Mutating a Nanobody Against NosL

The target is the nitrous oxide reductase accessory protein NosL from Campylobacterota, possibly a single domain of it.

Target sequence: MKKTILSLLLCSGIGIAGTSFNTKVLLLDQNASDPVYQLPLKKYEKWLCEAELKNKKKVQFVSVKAMMQAYQHQEYFIKHHLLPTGIKTMYVQDFISGQRVDATKAVYVFGSRVNGPHGDDLIPFVSEENAKLFMMKHGGTKILPFSKLSKGLIRYLDM

Starting nanobody, numbered sequentially along the chain: QVQLQESGGGLVQAGGSLRLSCAASGTVFSNYNMGWYRQAPGKERELVASISASGFIRYADSVKGRFTISRDNAKNTVYLQMNSLKPEDTAVYYCAVFMFELDRGDKATVYWGQGTQVTVSS

Structure prediction before any mutation:
């Protein structure tokens, strides 16, 4: 029973929760530029963020701040042909591990000494544990949930 | 409340140099941006140079390559080294500090110094 189930689950991808580790990652578009700051994605791979649009297409951003500017100002970006349609789902990658995570489930370090692709930025993590490890080396004022990434905060970071 | 004190202005001949300093005191939080602005008579106040909390620097095109901004976070002080000064650099130079306080609304607070005069003779 257990041996047969394990073999079948490994081959078929039918999973018992917690029996395999599947680390999803964002796949860099090597030749694309960010639609917000017009910066090349390849230069800032560690910072990569991605949105799935309502038309199922994907757009990639150089950083959390870049993605949040597009998300918070979608009408402007659509009107000026910088996005084809609205954003449905957003993904970030843990800055230590590179693990993909839903942006609404990540935590964010504000106020670190690390310089982003377009100035001060937010540093995303899958967990507060990873955020705290980062802060021991690089500083930071606060660990924020996605709900605290307000327009005012994003504007301030882009000053 | 933050207080800003500029120093280092004065009269200098074209081609000369000056170094401006701006010390911040009072309630200064850990994450803040600093900048230098200038205003010539009859003109709008304009950005000269800024430095973010993480050290990201911006310059106005007119001063790029001639001016250097830096900060000493331990002293809450920003500096502007101004080289190869031109008569068109003549203005009152203002220090500014921008802060975002996570629990105080959704807008950065800005504090201004009183300004220091820089005059460049031809």
């Amino acid at each position: 029973m257990k041996k047969t189930i394990l073999s079948l689950l490994l081959c078929s991808g039918i999973g018992i929760a917690g029996t395999s580790f599947n680390t999803k990652v964002l796949l860099l578009d090597q030749n694309a530029s960010d639609p917000v700051y017009q910066l090349p994605l390849k230069k800032y791979e560690k910072w990569l963020c991605e949105a799935e649009l309502k038309n199922k297409k994907k757009v990639q951003f150089v950083s959390v701040k870049a993605m949040m500017q597009a998300y918070q100002h979608q009408e402007y970006f659509i009107k000026h042909h910088l996005l084809p349609t609205g954003i449905k789902t957003m993904y970030v990658q843990d800055f230590i591990s590179g693990q993909r995570v839903d942006a609404t489930k990540a935590v964010y370090v504000f106020g670190s000494r690390v310089n982003g692709p377009h100035g001060d930025d937010l540093i995303p993590f899958v967990s507060e544990e990873n955020a705290k490890l980062f802060m021991m080396k690089h500083g930071g004022t606060k660990i924020l949930p996605f709900s605290k990434l307000s327009k005012g905060l994003i504007r301030y970071l882009d000053m | 409340q933050v207080q800003l004190q500029e120093s280092g202005g004065g009269l200098v001949q074209a081609g000369g140099s000056l170094r401006l300093s701006c010390a911040a005191s009072g309630t200064v939080f850990s994450n803040y941006n600093m900048g230098w602005y200038r205003q010539a008579p009859g003109k709008e106040r304009e950005l000269v140079a800024s430095i973010s909390a993480s050290g990201f620097i911006r310059y106005a095109d007119s001063v790029k390559g001639r001016f250097t901004i830096s900060r000493d976070n331990a002293k809450n002080t920003v500096y502007l080294q101004m080289n190869s000064l031109k008569p068109e650099d003549t203005a009152v130079y203002y220090c500014a500090v921008f802060m975002f306080e996570l629990d105080r609304g959704d807008k950065a607070t800005v504090y201004w110094g009183q300004g220091t005069q820089v005059t460049v003779s031809s």

All structures here are computer models, and every effect on binding is a prediction drawn from them.

The first trial puts glycine in place of the nanobody's Ser54, in CDR2, and proline in place of Phe98, in CDR3. Ser54 hydrogen-bonds to target Asn115 and Asp120, while Phe98 rests against target Met159. The variant ranks far lower than the starting design, which remains the parent sequence, the one on which new mutations are made. No reliable binding arrangement emerges. Glycine removes a hydroxyl and proline constrains the backbone, so either could be responsible.

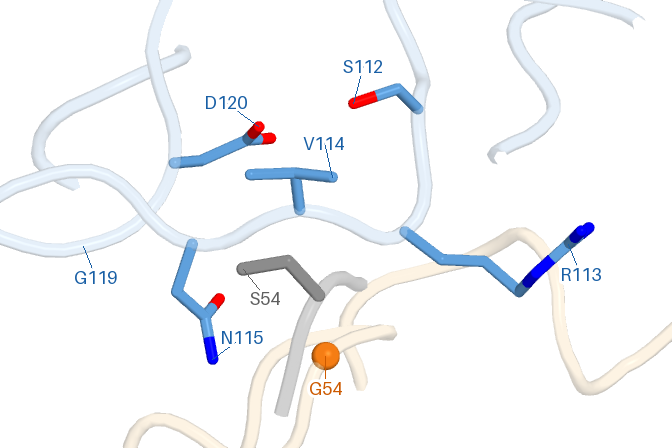
Glycine in place of Ser54 near target Asn115 and Asp120, with the old side chain gray, the new residue orange and target residues blue. Throughout, dashed lines are the polar contacts of just the one model drawn; the text counts only contacts that most of the models share.

Trial 2 substitutes glutamate for Phe56, serine for Phe98 and phenylalanine for Leu102. Phe56 lies along the target loop at Asn115, His118 and Gly119, Phe98 meets Met159, and Leu102 touches target Phe110, Lys142 and Leu144. The result ranks far lower, and the model cannot place it with confidence. Glutamate may bring an unwelcome negative charge near target Asp120, although the other mutations could matter as much.

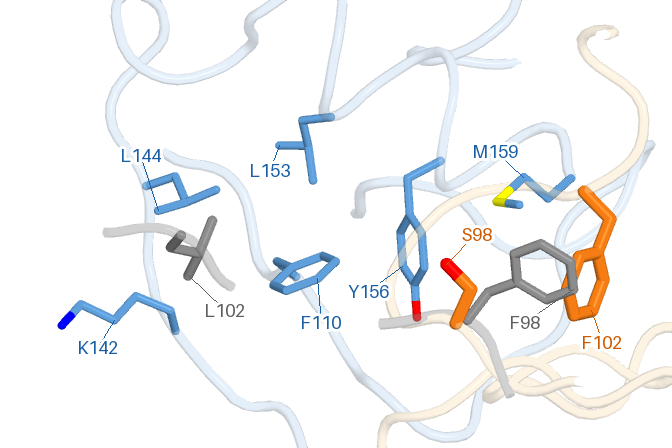
Phenylalanine at 102 and serine at 98, overlaid on the parent pose near target Phe110, Leu144 and Met159.

In trial 3, phenylalanine replaces Asn31, tryptophan replaces Phe98 and leucine replaces Phe100. Asn31, in CDR1, touches target Phe110 and hydrogen-bonds to Tyr156. Phe98 adjoins Met159, and Phe100 covers Gly152, Leu153 and Tyr156 on a target helix. This combination also ranks far lower, with an uncertain pose. Hydrophobic side chains alone are apparently not enough, perhaps because shape and the asparagine's hydrogen bonding also count.

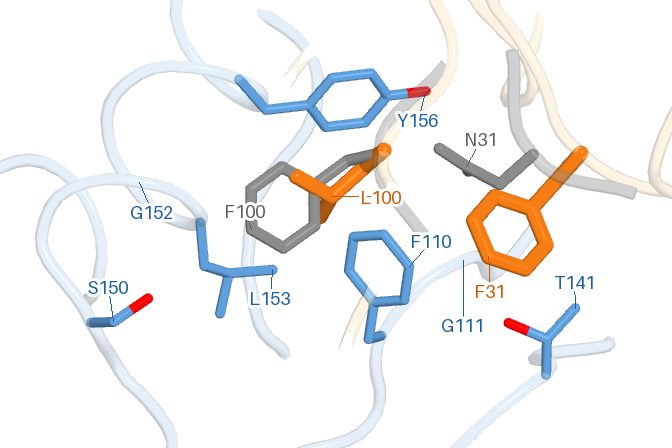
Leucine at 100 and phenylalanine at 31 near target Phe110, Leu153 and Tyr156.

Trial 4 has valine in place of Asn31, glutamine in place of Phe56 and tyrosine in place of Ala108. Asn31 and Ala108 both contact target Tyr156, and Phe56 lines the Asn115 loop. The design ranks far lower. Without a dependable model of the complex the cause is unclear, though valine cannot make the side-chain hydrogen bonds of asparagine.

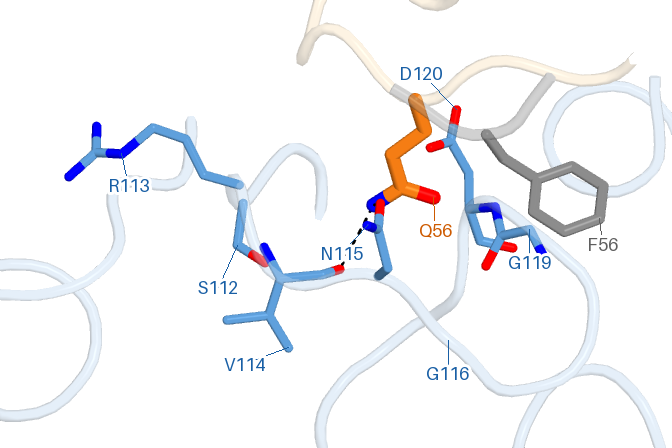
Glutamine in place of Phe56 beside target Asn115, Gly119 and Asp120.

Trial 5 introduces asparagine for Ser52, tryptophan for Ser54 and methionine for Phe100. Both serines hydrogen-bond to target Asp120, and Phe100 sits on the helix. The variant ranks lower. Asn52 keeps a bond to Asp120, but Trp54 leans on target Arg113 instead, and Met100 contacts Phe110, Leu153 and Tyr156. The binder's Asp106 loses its bonds to target Ser150 and Gly152. New contacts, including a salt bridge from binder Asp103 to target Lys142, seem not to repay these losses.

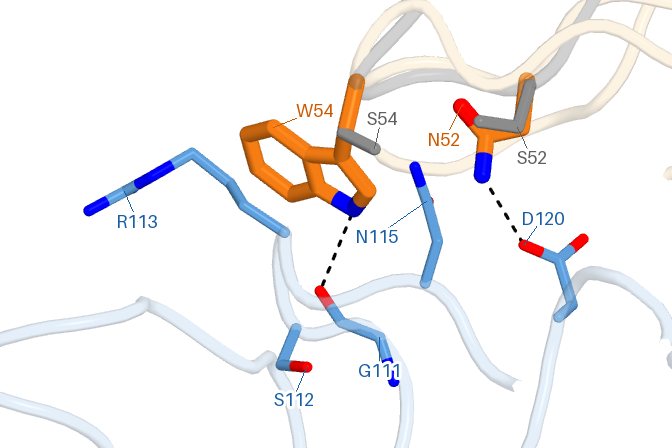
Tryptophan at 54 and asparagine at 52 near target Arg113 and Asp120, with the parent overlaid on the new pose.

Trial 6 places isoleucine at 52 and serine at 56, replacing a serine bonded to target Asp120 and the phenylalanine beside Asn115. It ranks far lower, and no convincing complex is found. A plausible cost is that isoleucine offers the aspartate no side-chain hydrogen bond.

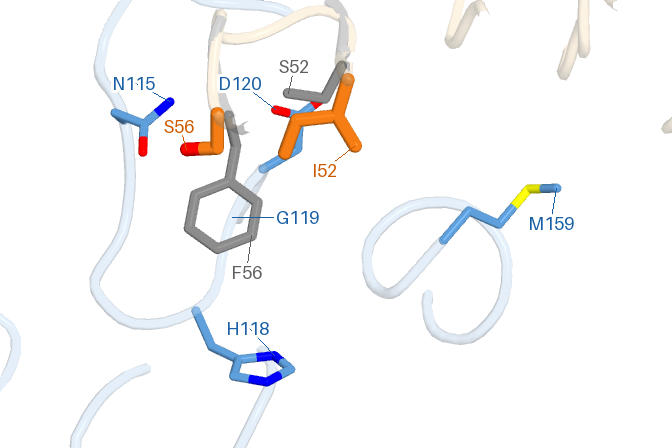
Serine at 56 and isoleucine at 52, overlaid on the parent pose near target Asn115 and Asp120.

Trial 7 combines arginine in place of Tyr32, glycine in place of Arg58 and tyrosine in place of Phe100. Tyr32 only grazes target Tyr156, Arg58 brushes His118, Asp158 and Met159, and Phe100 is seated on the helix. These mutations rank far lower together. The pose is unresolved, so contacts offer no explanation.

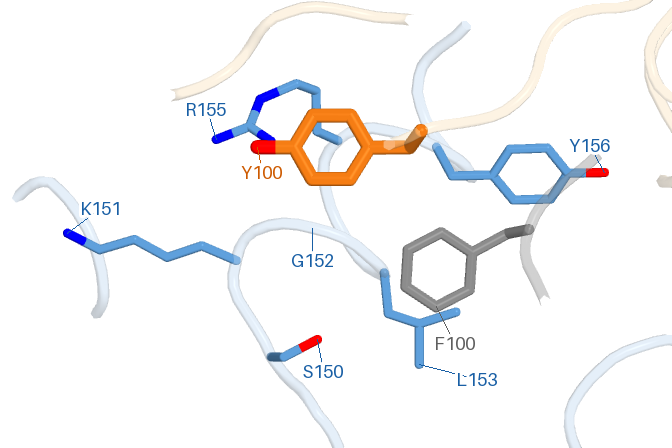
Tyrosine in place of Phe100, overlaid on the parent pose near target Gly152, Leu153 and Tyr156.

In trial 8, threonine replaces Ser54 and serine replaces Phe56, both of which contact target Asn115. The pair ranks far lower. Thr54 touches target Gly111 and bonds to Asp120, while Ser56 bonds to Asn115 and Asp120. Binder Asn33 and Arg58 gain hydrogen bonds too, but Asp106 again loses its own. The contacts do not readily explain so large a fall, a reminder that new hydrogen bonds need not improve a design.

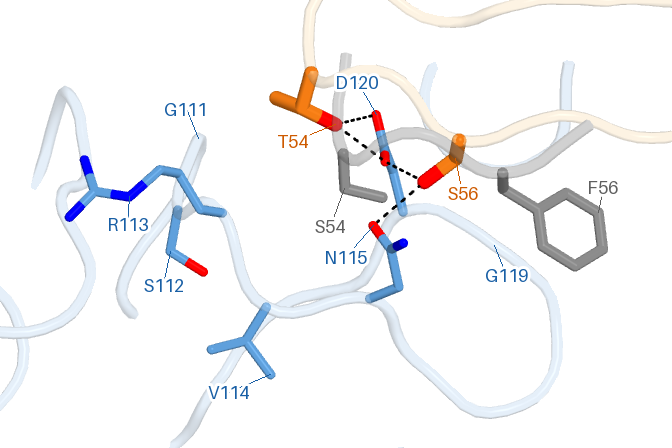
Threonine at 54 and serine at 56 near target Gly111, Asn115 and Asp120.

Trial 9 exchanges Ser54, the partner of target Asn115 and Asp120, for asparagine, and Phe100, on the target helix, for threonine. The variant ranks far lower and has no trustworthy pose. Position 54 may favor the compact serine, but the second mutation prevents a firm conclusion.

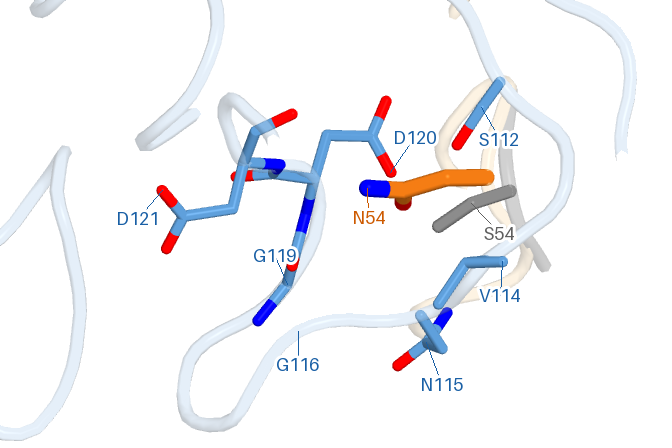
Asparagine in place of Ser54, overlaid on the parent pose near target Asn115 and Asp120.

Trial 10 uses methionine in place of Asn33 and tryptophan in place of Phe100, both neighbors of target Tyr156. It ranks lower. Met33 touches target Met159, and Trp100 keeps the helix contacts while reaching Phe110. Salt bridges form to target Lys142 and Lys148, yet binder Phe56 leaves Asn115 and Asp106 gives up its bonds to Ser150 and Gly152. The bulkier residues may disturb the fit around them.

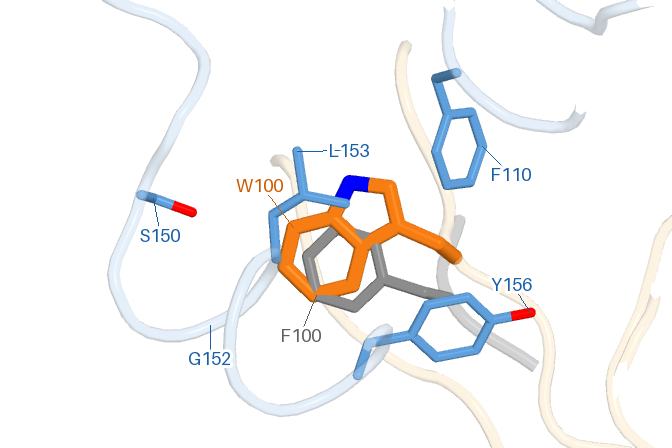
Tryptophan in place of Phe100 near target Phe110, Leu153 and Tyr156.

Trial 11 brings glutamine to 54, leucine to 56 and tyrosine to 102. The original Ser54 and Phe56 engage the target's Asn115 loop, and Leu102 lies against its strand residues Phe110, Lys142 and Leu144. The design ranks far lower. The nanobody shifts, with Gln54 at target Gly111, Leu56 along the loop and Tyr102 toward Lys148. Binder Ser52 and Asp106 lose hydrogen bonds, and Arg58 approaches the similarly charged target Lys65, all of which may contribute.

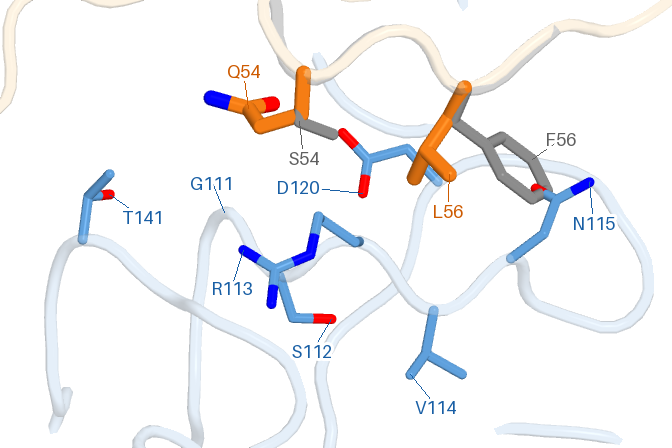
Glutamine at 54 and leucine at 56 near target Gly111, Asn115 and Asp120, with the parent overlaid on the new pose.

Trial 12 puts lysine in place of Asn33, which touches target Tyr156, and asparagine in place of Phe56, which lines the Asn115 loop. The variant ranks far higher and becomes the parent sequence. Lys33 forms a salt bridge with target Asp120 and hydrogen-bonds to the backbone of Tyr156, Leu157 and Met159. Asn56 bonds to Asp120 and the backbone of Ser112, Val114 and Asn115. Binder Ser50, Ser54 and Ile57 gain bonds to the target backbone, although Ser52 releases Asp120 and Ser54 releases Asn115.

Lysine's long, positively charged side chain probably suits a site where a carboxylate lies near backbone carbonyls, and asparagine's short amide can both donate and accept bonds along the loop. Neither is tested alone, so the credit belongs to the pair.

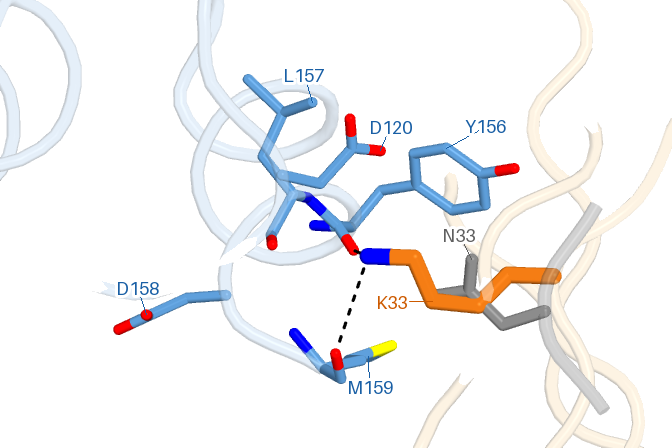
Lysine in place of Asn33 among target Asp120, Tyr156, Leu157 and Met159.

Trial 13 adds methionine for Tyr32, threonine for Ile57 and glutamate for Phe100. Tyr32 skims target Tyr156, Ile57 bonds through its backbone to Asn115, and Phe100 covers the helix. The variant ranks about level with the parent sequence and is not kept. Met32 remains peripheral, Thr57 preserves the backbone bond, and Glu100 still touches Leu153 and Tyr156, while binder Lys33 and Asp106 lose some hydrogen bonding. In this background, an aromatic ring at 100 appears dispensable.

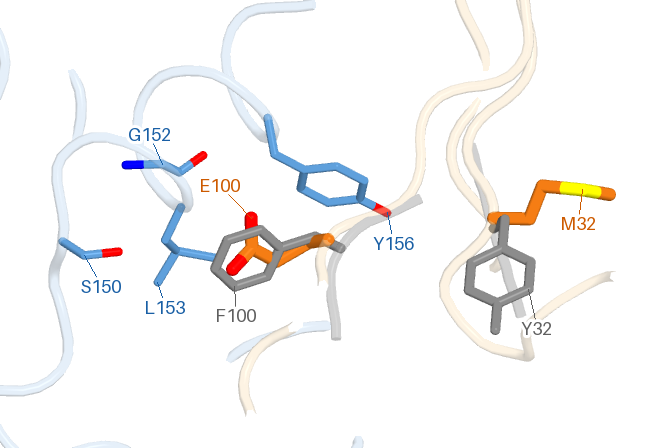
Glutamate at 100 and methionine at 32 near target Leu153 and Tyr156.

In trial 14, threonine replaces Ser54, asparagine replaces Arg58 and phenylalanine replaces Asp106. Ser54 now bonds to the backbone of target Ser112. Arg58, though close to target Lys65, lies over His118 and Gly119 and bonds to the Asp158 backbone. Asp106 bonds to Ser150 and Gly152. This design ranks far lower, and its placement becomes uncertain. Altering several polar attachments at once may cost more than any relief of charge repulsion returns.

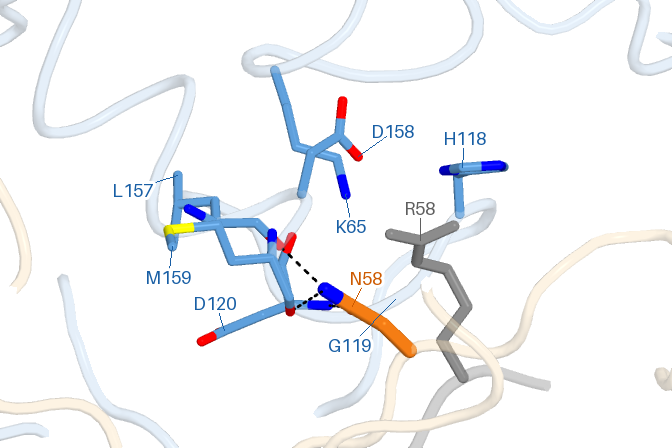
Asparagine in place of Arg58 near target Lys65, His118 and Asp158.

Trial 15 has serine in place of Met99 and leucine in place of Ala108. Both old residues make only glancing contact with target Tyr156, and Ala108 also brushes Gly152 and Met159. The variant ranks higher, so both mutations enter the parent sequence. Ser99 has no consistent target contact, whereas Leu108 settles against Arg155 and Tyr156. Its larger nonpolar surface is a likely benefit, despite the lost bond from binder Asp106 to Gly152, though Ser99 could help indirectly.

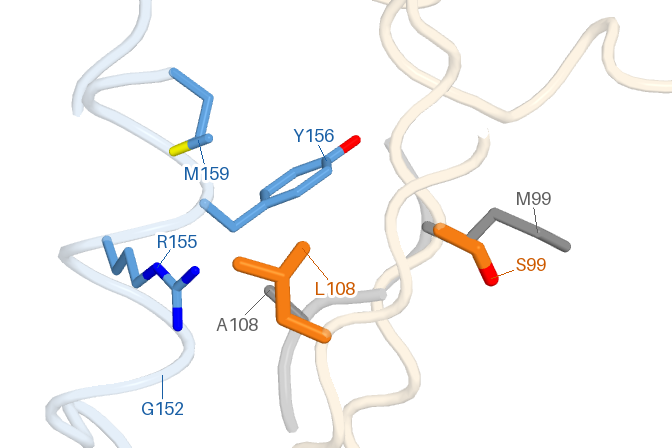
Leucine at 108 and serine at 99 near target Arg155 and Tyr156.

Trial 16 puts serine in place of both Phe29 and Val110 of the binder, and histidine in place of Leu102. The first two make no lasting target contact, while Leu102 touches target Phe110, Lys142, Leu144 and Leu153. The design ranks higher, and all three mutations are kept. His102 still meets Phe110 and Lys142, and its backbone bonds to Lys148, while Lys33 loses its main-chain bond to Tyr156. The serines stay out of the interface and might affect loop shape. The contacts alone do not settle the reason for the gain.

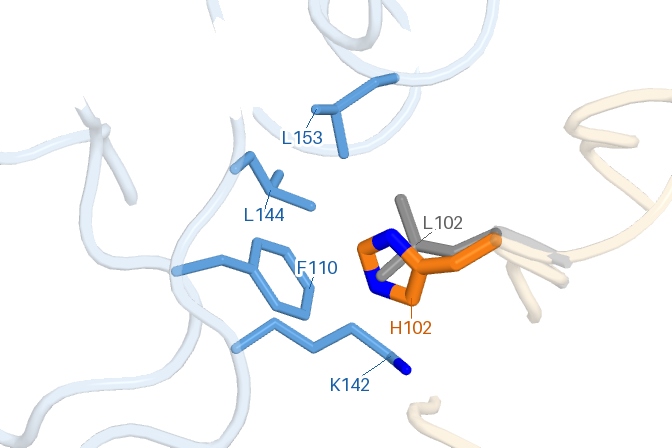
Histidine in place of Leu102 near target Phe110, Lys142 and Leu144.

This variant is the best overall, ranking far higher than the start, with a confidently predicted interface. It carries Ser29, Lys33, Asn56, Ser99, His102, Leu108 and Ser110.

Final sequence: QVQLQESGGGLVQAGGSLRLSCAASGTVSSNYKMGWYRQAPGKERELVASISASGNIRYADSVKGRFTISRDNAKNTVYLQMNSLKPEDTAVYYCAVFSFEHDRGDKLTSYWGQGTQVTVSS

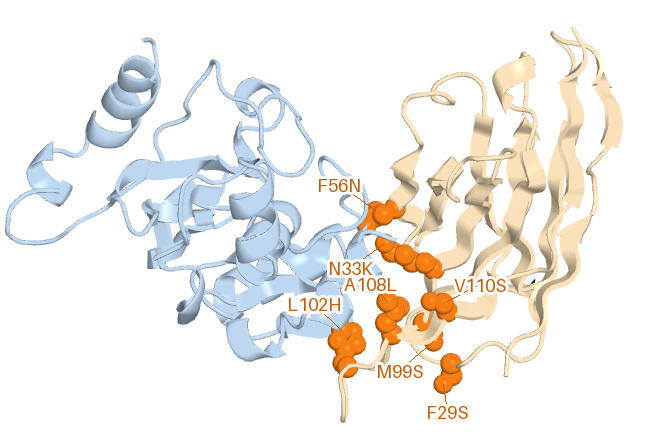
The final complex, with the target pale blue, the binder pale orange and side chains that differ from the start as orange spheres.

The predictions favor a binder that meets this target's loop with polar groups and its helix with nonpolar surface. Lysine at 33 and asparagine at 56 together engage target Asp120 and nearby backbone, supported by Ser50, Ser54, the backbone of Ile57 and Arg58. In CDR3, Phe98, Phe100 and Leu108 surround target Tyr156, although position 100 can accept glutamate once the lysine and asparagine are present. His102 covers target Phe110 and Lys142, and Asp106 forms a salt bridge with Lys148.

The predictions argue against replacing Asn31, Ser52, Ser54, Arg58, Phe98 or Asp106, and against glutamate, glutamine, serine or leucine at 56. Every variant with such a change ranks lower, but each carries other mutations too, so these are cautions about combinations and remain unproven for single residues.